Engineer: The target is a bacterial protein with an AbiEi family antitoxin domain, from a type IV toxin-antitoxin system, and the binder is a nanobody.

Target sequence, possibly a single domain: MHKSSKQQILSKIYGHGMGWAFSATDFLPDFKRYEIDESLSSLAKAGKIRRCMRGIYDYPMFSSILNKIVAPDVDNVAQALARKFRWHILPHGDTALNCLGLSTQVPGTYLYLSSGPNREYDLAGRMLQFQSTKQREAIFKYPESALAIQALRALGEKRITPEILTRLQRCFTSSQWQKIQKDTTAVTGWIYEYIRQLAIPESPHE

Starting nanobody: QVQLQESGGGLVQPGGSLRLSCAASGTSISLLILGWYRQAPGKERELVASIFRLGIAMYAESVEGRFTISRDNVKNTLYLQMNSLKPEDTAMYYCRDKLSQSWGQGTQVTVSS

A model of the two together, with the target as the first chain:
Amino acid sequence: MHKSSKQQILSKIYGHGMGWAFSATDFLPDFKRYEIDESLSSLAKAGKIRRCMRGIYDYPMFSSILNKIVAPDVDNVAQALARKFRWHILPHGDTALNCLGLSTQVPGTYLYLSSGPNREYDLAGRMLQFQSTKQREAIFKYPESALAIQALRALGEKRITPEILTRLQRCFTSSQWQKIQKDTTAVTGWIYEYIRQLAIPESPHE
Amino acid sequence: QVQLQESGGGLVQPGGSLRLSCAASGTSISLLILGWYRQAPGKERELVASIFRLGIAMYAESVEGRFTISRDNVKNTLYLQMNSLKPEDTAMYYCRDKLSQSWGQGTQVTVSS
Repeated sequence: MHKSSKQQILSKIYGHGMGWAFSATDFLPDFKRYEIDESLSSLAKAGKIRRCMRGIYDYPMFSSILNKIVAPDVDNVAQALARKFRWHILPHGDTALNCLGLSTQVPGTYLYLSSGPNREYDLAGRMLQFQSTKQREAIFKYPESALAIQALRALGEKRITPEILTRLQRCFTSSQWQKIQKDTTAVTGWIYEYIRQLAIPESPHE
Repeated sequence: QVQLQESGGGLVQPGGSLRLSCAASGTSISLLILGWYRQAPGKERELVASIFRLGIAMYAESVEGRFTISRDNVKNTLYLQMNSLKPEDTAMYYCRDKLSQSWGQGTQVTVSS
């Protein structure tokens, strides 16, 4: 049996799994834009996918613990927006800490640095913010460097404890920390001092 | 306490594909910082791919473009999709939770003609 464009699109959505967020752009160039738009509208009306905001959908996740469909995953929506608009995004502030497991609190506002313009979105009562920056991740060779710097900046010089530093060190291998150190020589002095510390090998079998 | 168990390894020809799975128990996989590591005979374990709590993925240069790390929070399972496999990808593959430093038992991948 020959699958329709709608069934092929649904199969791709199922293949990504529950919680995946997307826009029409995630199905180009395999399908014509009008086919995608009609299919996503039809699937949303049928309750197969959920409209999260204008032009953004998800495949809703069911929590067996809560026995209900959960709210859209904020990071998945942020990544879908980034793909749609071709932004490079990086977690910032408390969002960066959450990303690295350095904070257990769910942020009230999810903040990303972005190569795009300043934007704000309301996602089911949670604020998703993109803060434009002229200096993109391209000033660092490694994405690990950018993330490590965002985490240290969010913690601040006076709030770093030995326990937090140990957890941050575990996020990357010793080899990665050495690359980060070489990549970050021009950052603010107190941040670089912590990076130097993190790059000192404690065990060769990490 | 996190427990991890890998599966999906096997024997495959060069250019072939495999998908490895790592089932997590004891906590939600969405709270973990996970990585796939591999160890070839006589070599040290090396990081292949990482996925952070926000879904950001990072890859070793040797596998970038060929391997994809992902997770399914409903099934509480981490995946490694391995395409365009080469003999040098032959190794025991392990998943690891970086924060707890817990390891899985490993699954063997063998790429040979």

Where does it sit?

Analyst: On a largely helical surface. CDR1 and CDR2 cover a hydrophobic patch around target Cys99 and Leu100, while CDR3 meets target Arg170 and Cys171. Numbering runs sequentially along each chain, without an antibody scheme. Every structure and binding effect here is inferred by computation, not observed.

Engineer: Mutations are always in the binder. How does the candidate I33L/I56L compare with the start, our initial reference?

Analyst: Ile33 in CDR1 touches target Leu100, and Ile56 in CDR2 touches target Pro91 and Cys99. The candidate comes out behind in the prediction, with no reliable placement. Leucine is equally hydrophobic but branches differently, so shape may matter at either position.

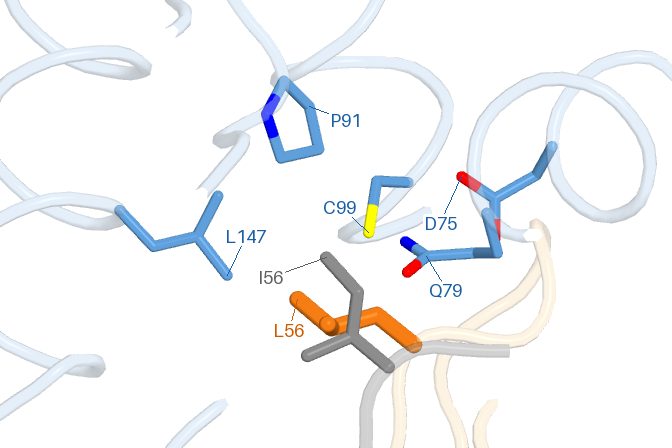
I56L near target Pro91 and Cys99, with the old side chain gray, the new one orange and target residues blue. Here and below, any dashes link polar atoms that lie close in one sampled model; the text counts only contacts that most of the models share.

Engineer: And F52V/K98S?

Analyst: Phe52 in CDR2 lies against target Cys99, Leu100 and Phe172; Lys98 in CDR3 hydrogen-bonds to the target's Cys171 backbone. This is a predicted loss, and the docking is uncertain. Both replacements are shorter and may fail to reach those partners.

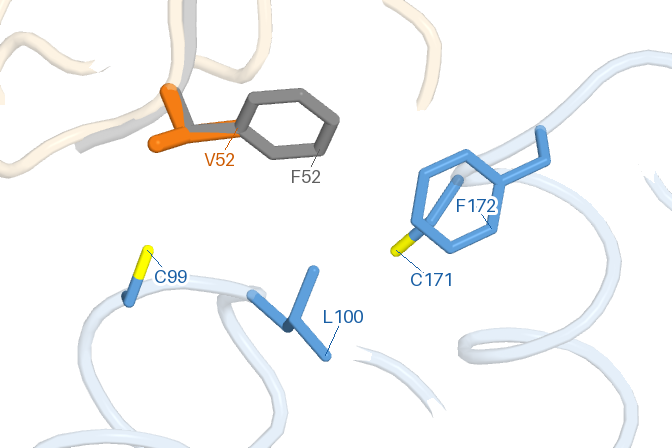
F52V, overlaid on the reference pose, near target Leu100 and Phe172.

Engineer: What about I33M/L54F?

Analyst: Ile33 meets target Leu100, and Leu54 in CDR2 rests against target Asp75 and Cys99. The candidate is predicted to bind more weakly. No dependable structure emerges, though a longer chain or bulkier ring could crowd the patch.

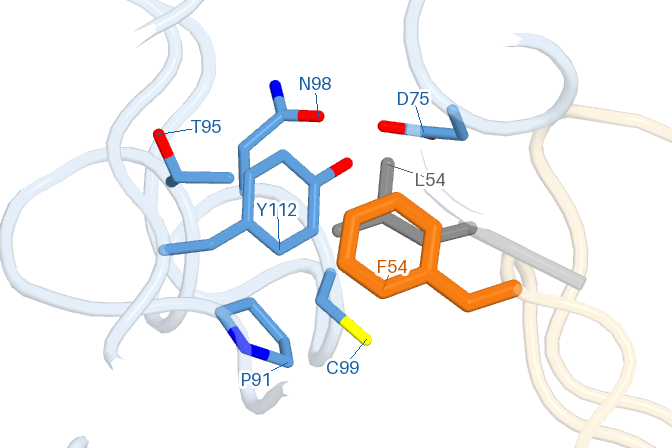
L54F near target Asp75 and Cys99.

Engineer: How does F52Y/K98P fare?

Analyst: Phe52 covers the hydrophobic patch, and Lys98 holds target Cys171. The pair falls behind in the prediction, its position unresolved. Proline removes lysine's donor and constrains the loop, but I cannot separate that from the added hydroxyl.

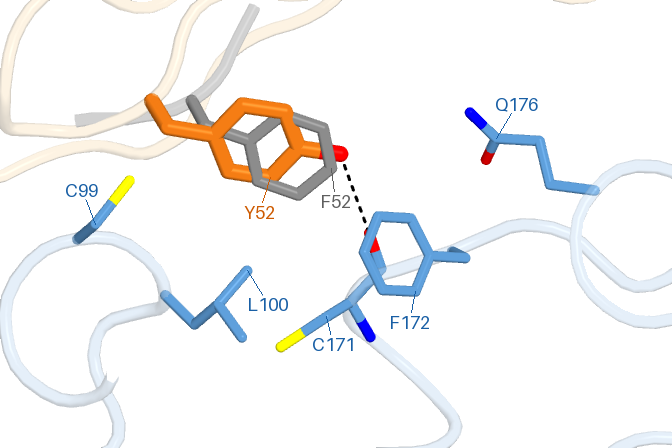
F52Y near target Leu100, Cys171 and Phe172.

Engineer: Take R53G/L54P.

Analyst: Arg53 in CDR2 touches target Asn98, Cys99 and Gly101, with hydrogen bonds to the Cys99 and Ser103 backbones. Leu54 contacts target Asp75 and Cys99. Weaker binding is predicted, without a trustworthy pose. Flexible glycine beside rigid proline might reshape the backbone that pairs with the target.

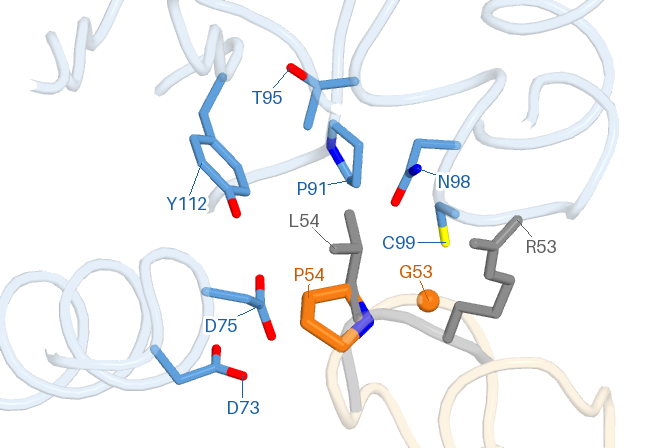
L54P and R53G, superimposed on the reference pose, near target Asp75, Asn98 and Cys99.

Engineer: What happens with F52L/R53T?

Analyst: Phe52 and Arg53 both contact target Cys99 and its neighbours. It is a predicted loss, with no settled placement. Smaller side chains plausibly leave the patch less covered.

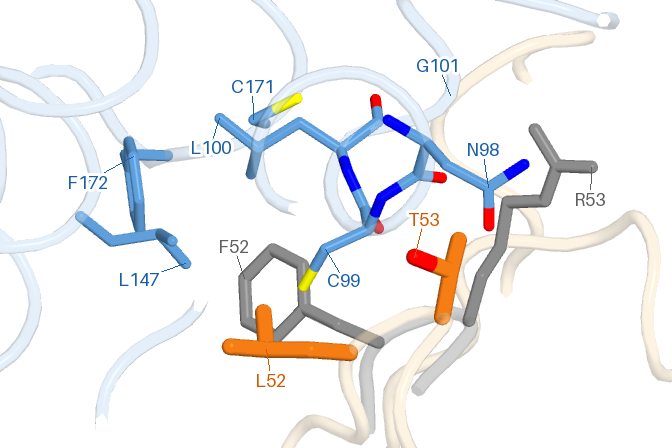
R53T and F52L, placed on the reference pose, near target Cys99, Leu100 and Phe172.

Engineer: And I33L/L99F?

Analyst: Ile33 touches target Leu100, while the binder's Leu99 in CDR3 hydrogen-bonds through its backbone to target Arg170. The candidate comes out behind in the prediction. That bond needs no particular side chain, and the uncertain structure leaves the cause open.

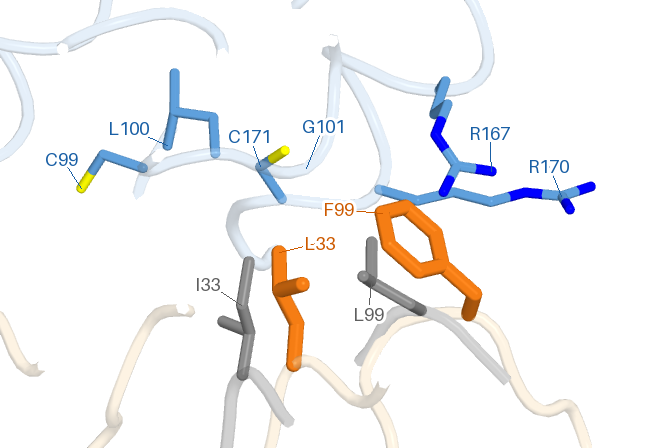
L99F and I33L near target Leu100, Arg167 and Arg170.

Engineer: What of F52I/Q101N?

Analyst: Phe52 sits on the patch, and Gln101 in CDR3 leans on target Arg170. This candidate is predicted to bind more weakly and lacks a convincing pose. Losing the ring may matter, as may shortening the amide side chain.

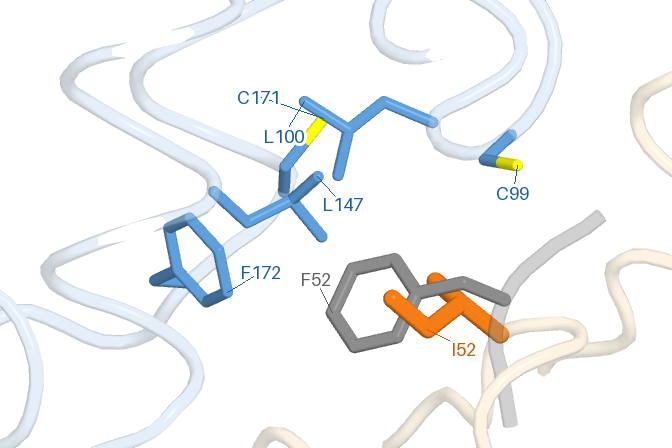
F52I near target Cys99, Leu100 and Phe172.

Engineer: How about I56F/A57T?

Analyst: Ile56 touches target Pro91 and Cys99; Ala57, also in CDR2, has no consistent partner. The result is a large predicted gain, and this becomes the reference. Phe56 keeps those contacts and reaches target Leu90 and Leu147, while binder Met58 picks up target Phe172. The ring probably fills a hydrophobic recess better. Thr57 makes no lasting contact, but could contribute indirectly.

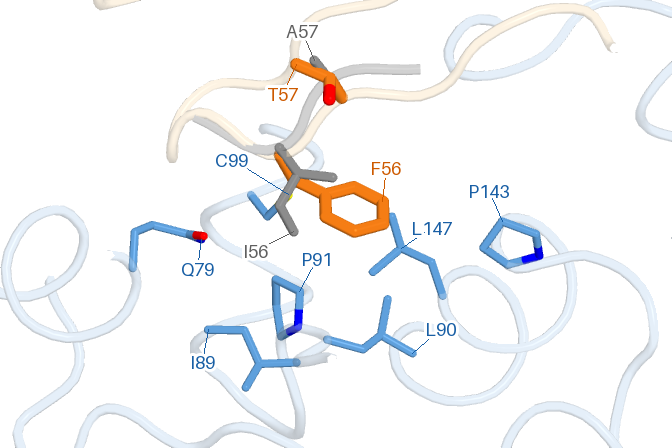
I56F and A57T near target Leu90, Pro91, Cys99 and Leu147.

Engineer: On that background, what does F52Y/M58I do?

Analyst: Phe52 contacts target Cys99, Leu100 and Phe172, and Met58 in CDR2 spans target Pro143, Glu144, Leu147 and Phe172. The candidate comes out behind in the prediction. Tyr52 adds a hydrogen bond to the target's Cys171 backbone, and binder Val74 meets target Met61. However, Ile58 retains only Glu144, and Lys98 loses its packing against Cys171. The lost packing may outweigh the additions.

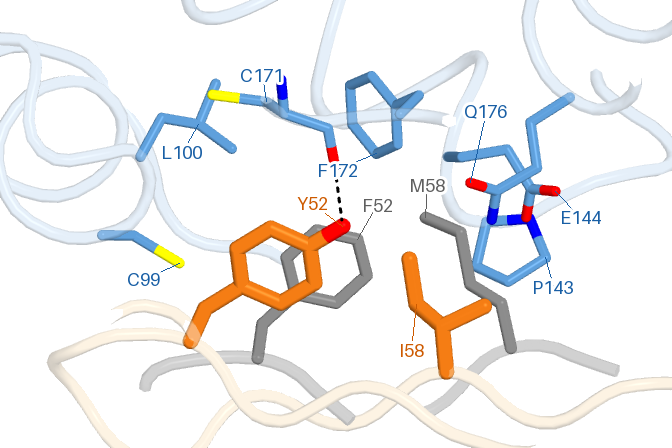
F52Y and M58I near target Glu144, Cys171 and Phe172.

Engineer: And F56W/L99I?

Analyst: Phe56 nestles among target Leu90, Pro91, Cys99 and Leu147. Binder Leu99 touches target Arg167 and bonds through its backbone to Arg170. The predicted loss is large, with no reliable docking. Tryptophan may overfill the recess, or isoleucine may disturb CDR3.

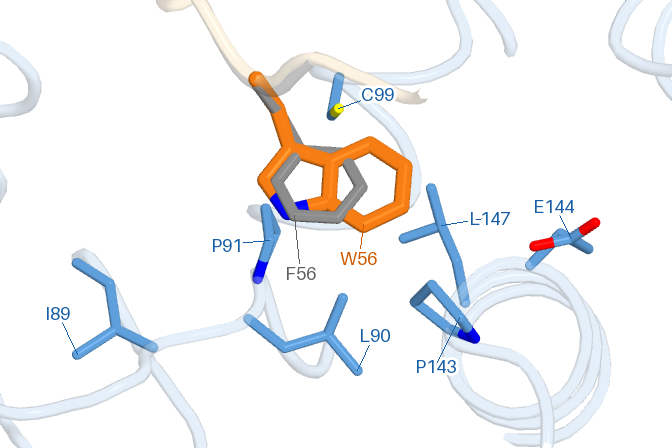
F56W, overlaid on the reference pose, near target Leu90, Pro91 and Leu147.

Engineer: What about G55R/F56L?

Analyst: Gly55 in CDR2 only grazes target Asp75, and Phe56 occupies the recess. The pair is predicted to bind far more weakly, its placement doubtful. Leucine may underfill the space, and arginine may strain a turn suited to glycine.

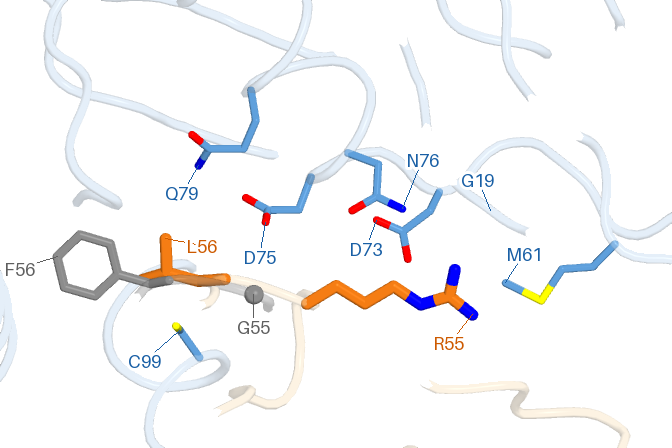
F56L and G55R near target Asp75, Gln79 and Cys99.

Engineer: How does I33T/F52Y compare?

Analyst: Ile33 and Phe52 share target Leu100, with the ring also touching Cys99 and Phe172. The candidate falls far behind in the prediction, with no credible pose. Threonine's smaller, polar side chain may suit Leu100 poorly, though its effect is not isolated.

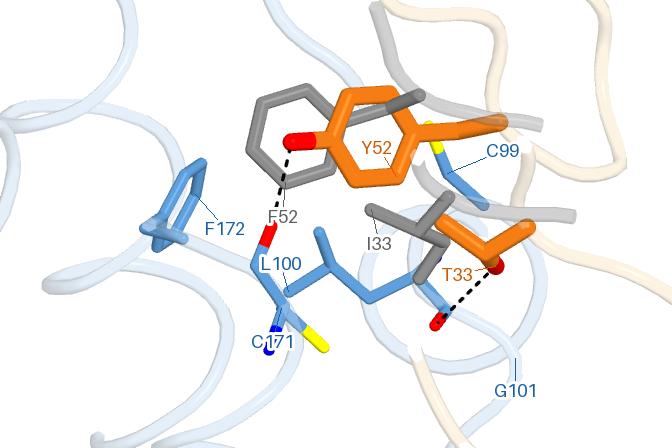
F52Y and I33T near target Leu100 and Cys171.

Engineer: And F52Y/L99Q?

Analyst: Phe52 covers the patch, and binder Leu99 meets target Arg167 and Arg170. This pair comes out ahead in the prediction and becomes the reference. Tyr52 keeps the ring's contacts and hydrogen-bonds to the target's Cys171 backbone. Gln99 preserves the Arg170 bond and adds one to the target's Arg167 backbone, although Met58 lets go of target Pro143. Satisfying exposed backbone groups probably helps, but tyrosine also appears in predicted losses, so its value seems to depend on the accompanying mutation.

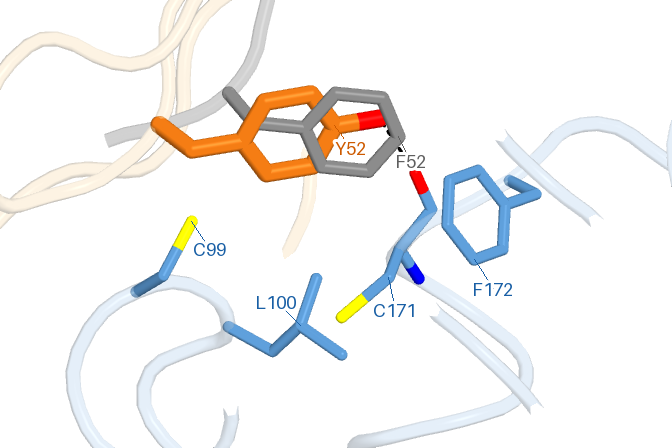
F52Y near target Cys99, Leu100, Cys171 and Phe172.

Engineer: What happens with M58I/Q101R?

Analyst: Met58 now touches target Glu144 and Phe172, and Gln101 hydrogen-bonds to target Arg170. Tighter binding is predicted, so both mutations enter the reference. Ile58 again keeps only Glu144. Arg101 forms salt bridges with target Glu202 and Glu206, near the end of the chain. These plausibly outweigh the reduced packing and the nearby positive charge of Arg170.

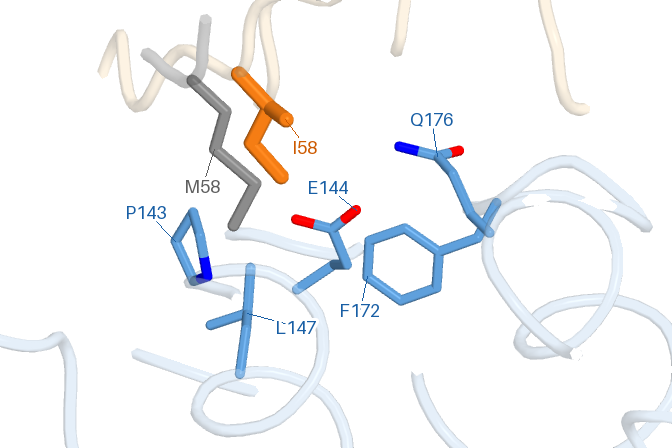
M58I near target Glu144, Leu147 and Phe172.

Engineer: Take L54Q/K98D.

Analyst: Leu54 lies against target Asp75, Cys99 and Tyr110, and Lys98 against target Cys171. It is a large predicted loss, with no dependable structure. Glutamine makes a hydrophobic contact polar, while aspartate shortens the lysine and reverses its charge; either could be responsible.

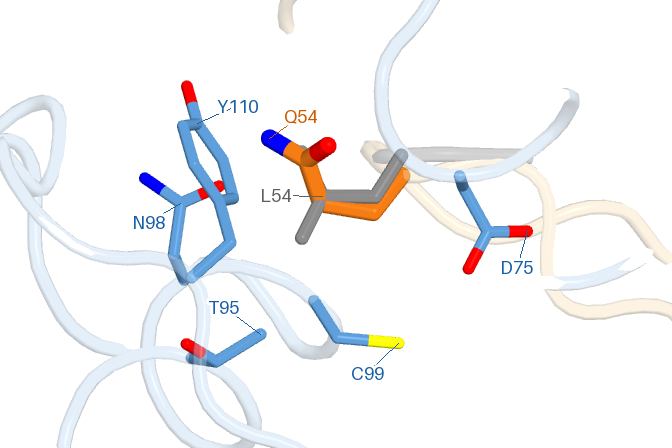
L54Q, superimposed on the reference pose, near target Asp75, Cys99 and Tyr110.

Engineer: What about Y52L/R53H?

Analyst: Tyr52 covers the patch and bonds to target Cys171. Arg53 touches target Asn98 and pairs backbones with Cys99. The candidate is predicted to bind much more weakly, and its placement is unclear. Leucine gives up both ring and hydroxyl, a plausible cost; histidine's share is unknown.

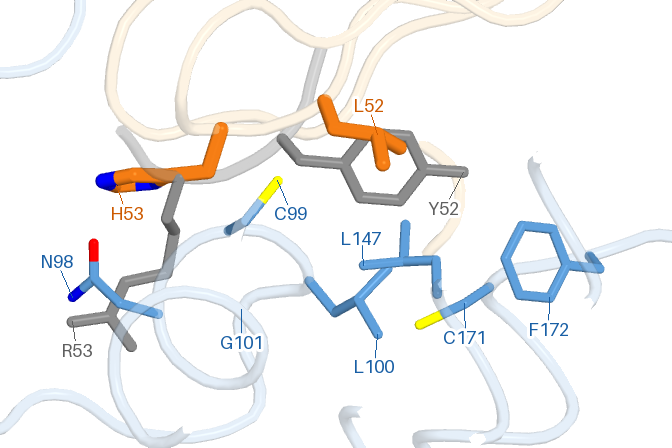
R53H and Y52L near target Asn98, Cys99 and Cys171.

Engineer: And S30D/R53F?

Analyst: Ser30 in CDR1 has no regular partner, while Arg53 meets target Asn98 and Cys99. This is a predicted gain, and the candidate becomes the reference. Asp30 hydrogen-bonds to target Ser63. Phe53 keeps the backbone bond to target Cys99 and lies against Gly101, suggesting that a flat ring suits this spot and positive charge is dispensable. Binder Asp72 also reaches target Met18, while Tyr52 loses contact with Cys99. Either mutation may supply the benefit.

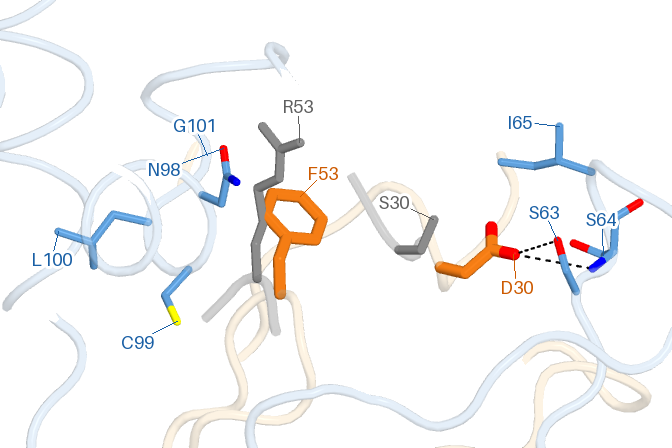
R53F and S30D near target Ser63, Cys99 and Gly101.

Engineer: Which design is best overall?

Analyst: That one, carrying S30D/F52Y/R53F/I56F/A57T/M58I/L99Q/Q101R. It comes out far ahead of the start in the prediction, with a confidently modelled interface.

Final nanobody: QVQLQESGGGLVQPGGSLRLSCAASGTSIDLLILGWYRQAPGKERELVASIYFLGFTIYAESVEGRFTISRDNVKNTLYLQMNSLKPEDTAMYYCRDKQSRSWGQGTQVTVSS

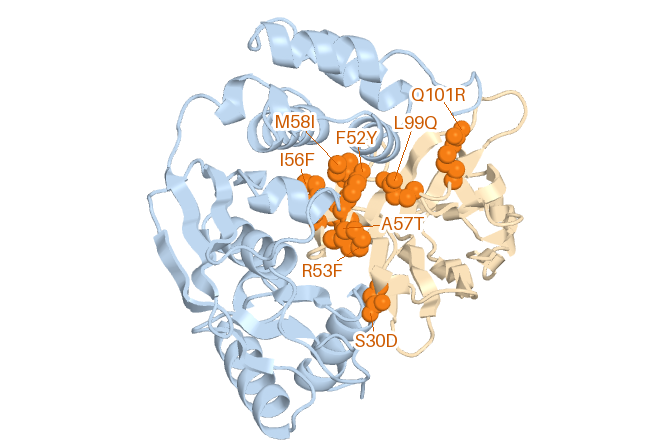
The whole final complex, with the target pale blue, the binder pale orange and side chains that differ from the start as orange spheres.

Engineer: So what does this target want from a binder?

Analyst: The predictions favor an aromatic CDR2 around target Cys99 and Leu100: Phe56 in the recess by Pro91 and Leu147, Tyr52 bonding to Cys171, and Phe53 preserving the backbone pairing with Cys99. Binder Ile33 and Leu54 supply hydrophobic packing beside them.

Around that core, the predictions favor polar partners: Asp30 for target Ser63, Gln99 for the target's Arg167 backbone, Arg101 for target Glu202 and Glu206, and Lys98 retained against target Cys171. The framework joins in, with Tyr37 and Leu47 at target Thr173 and Asn73 and Val74 at target Phe62.

They disfavor candidates that remove the ring at binder position 52, put leucine or tryptophan at 56, or replace Ile33, Leu54 or Lys98. Because every mutation comes paired, these preferences are firmer for the combinations than for any single residue.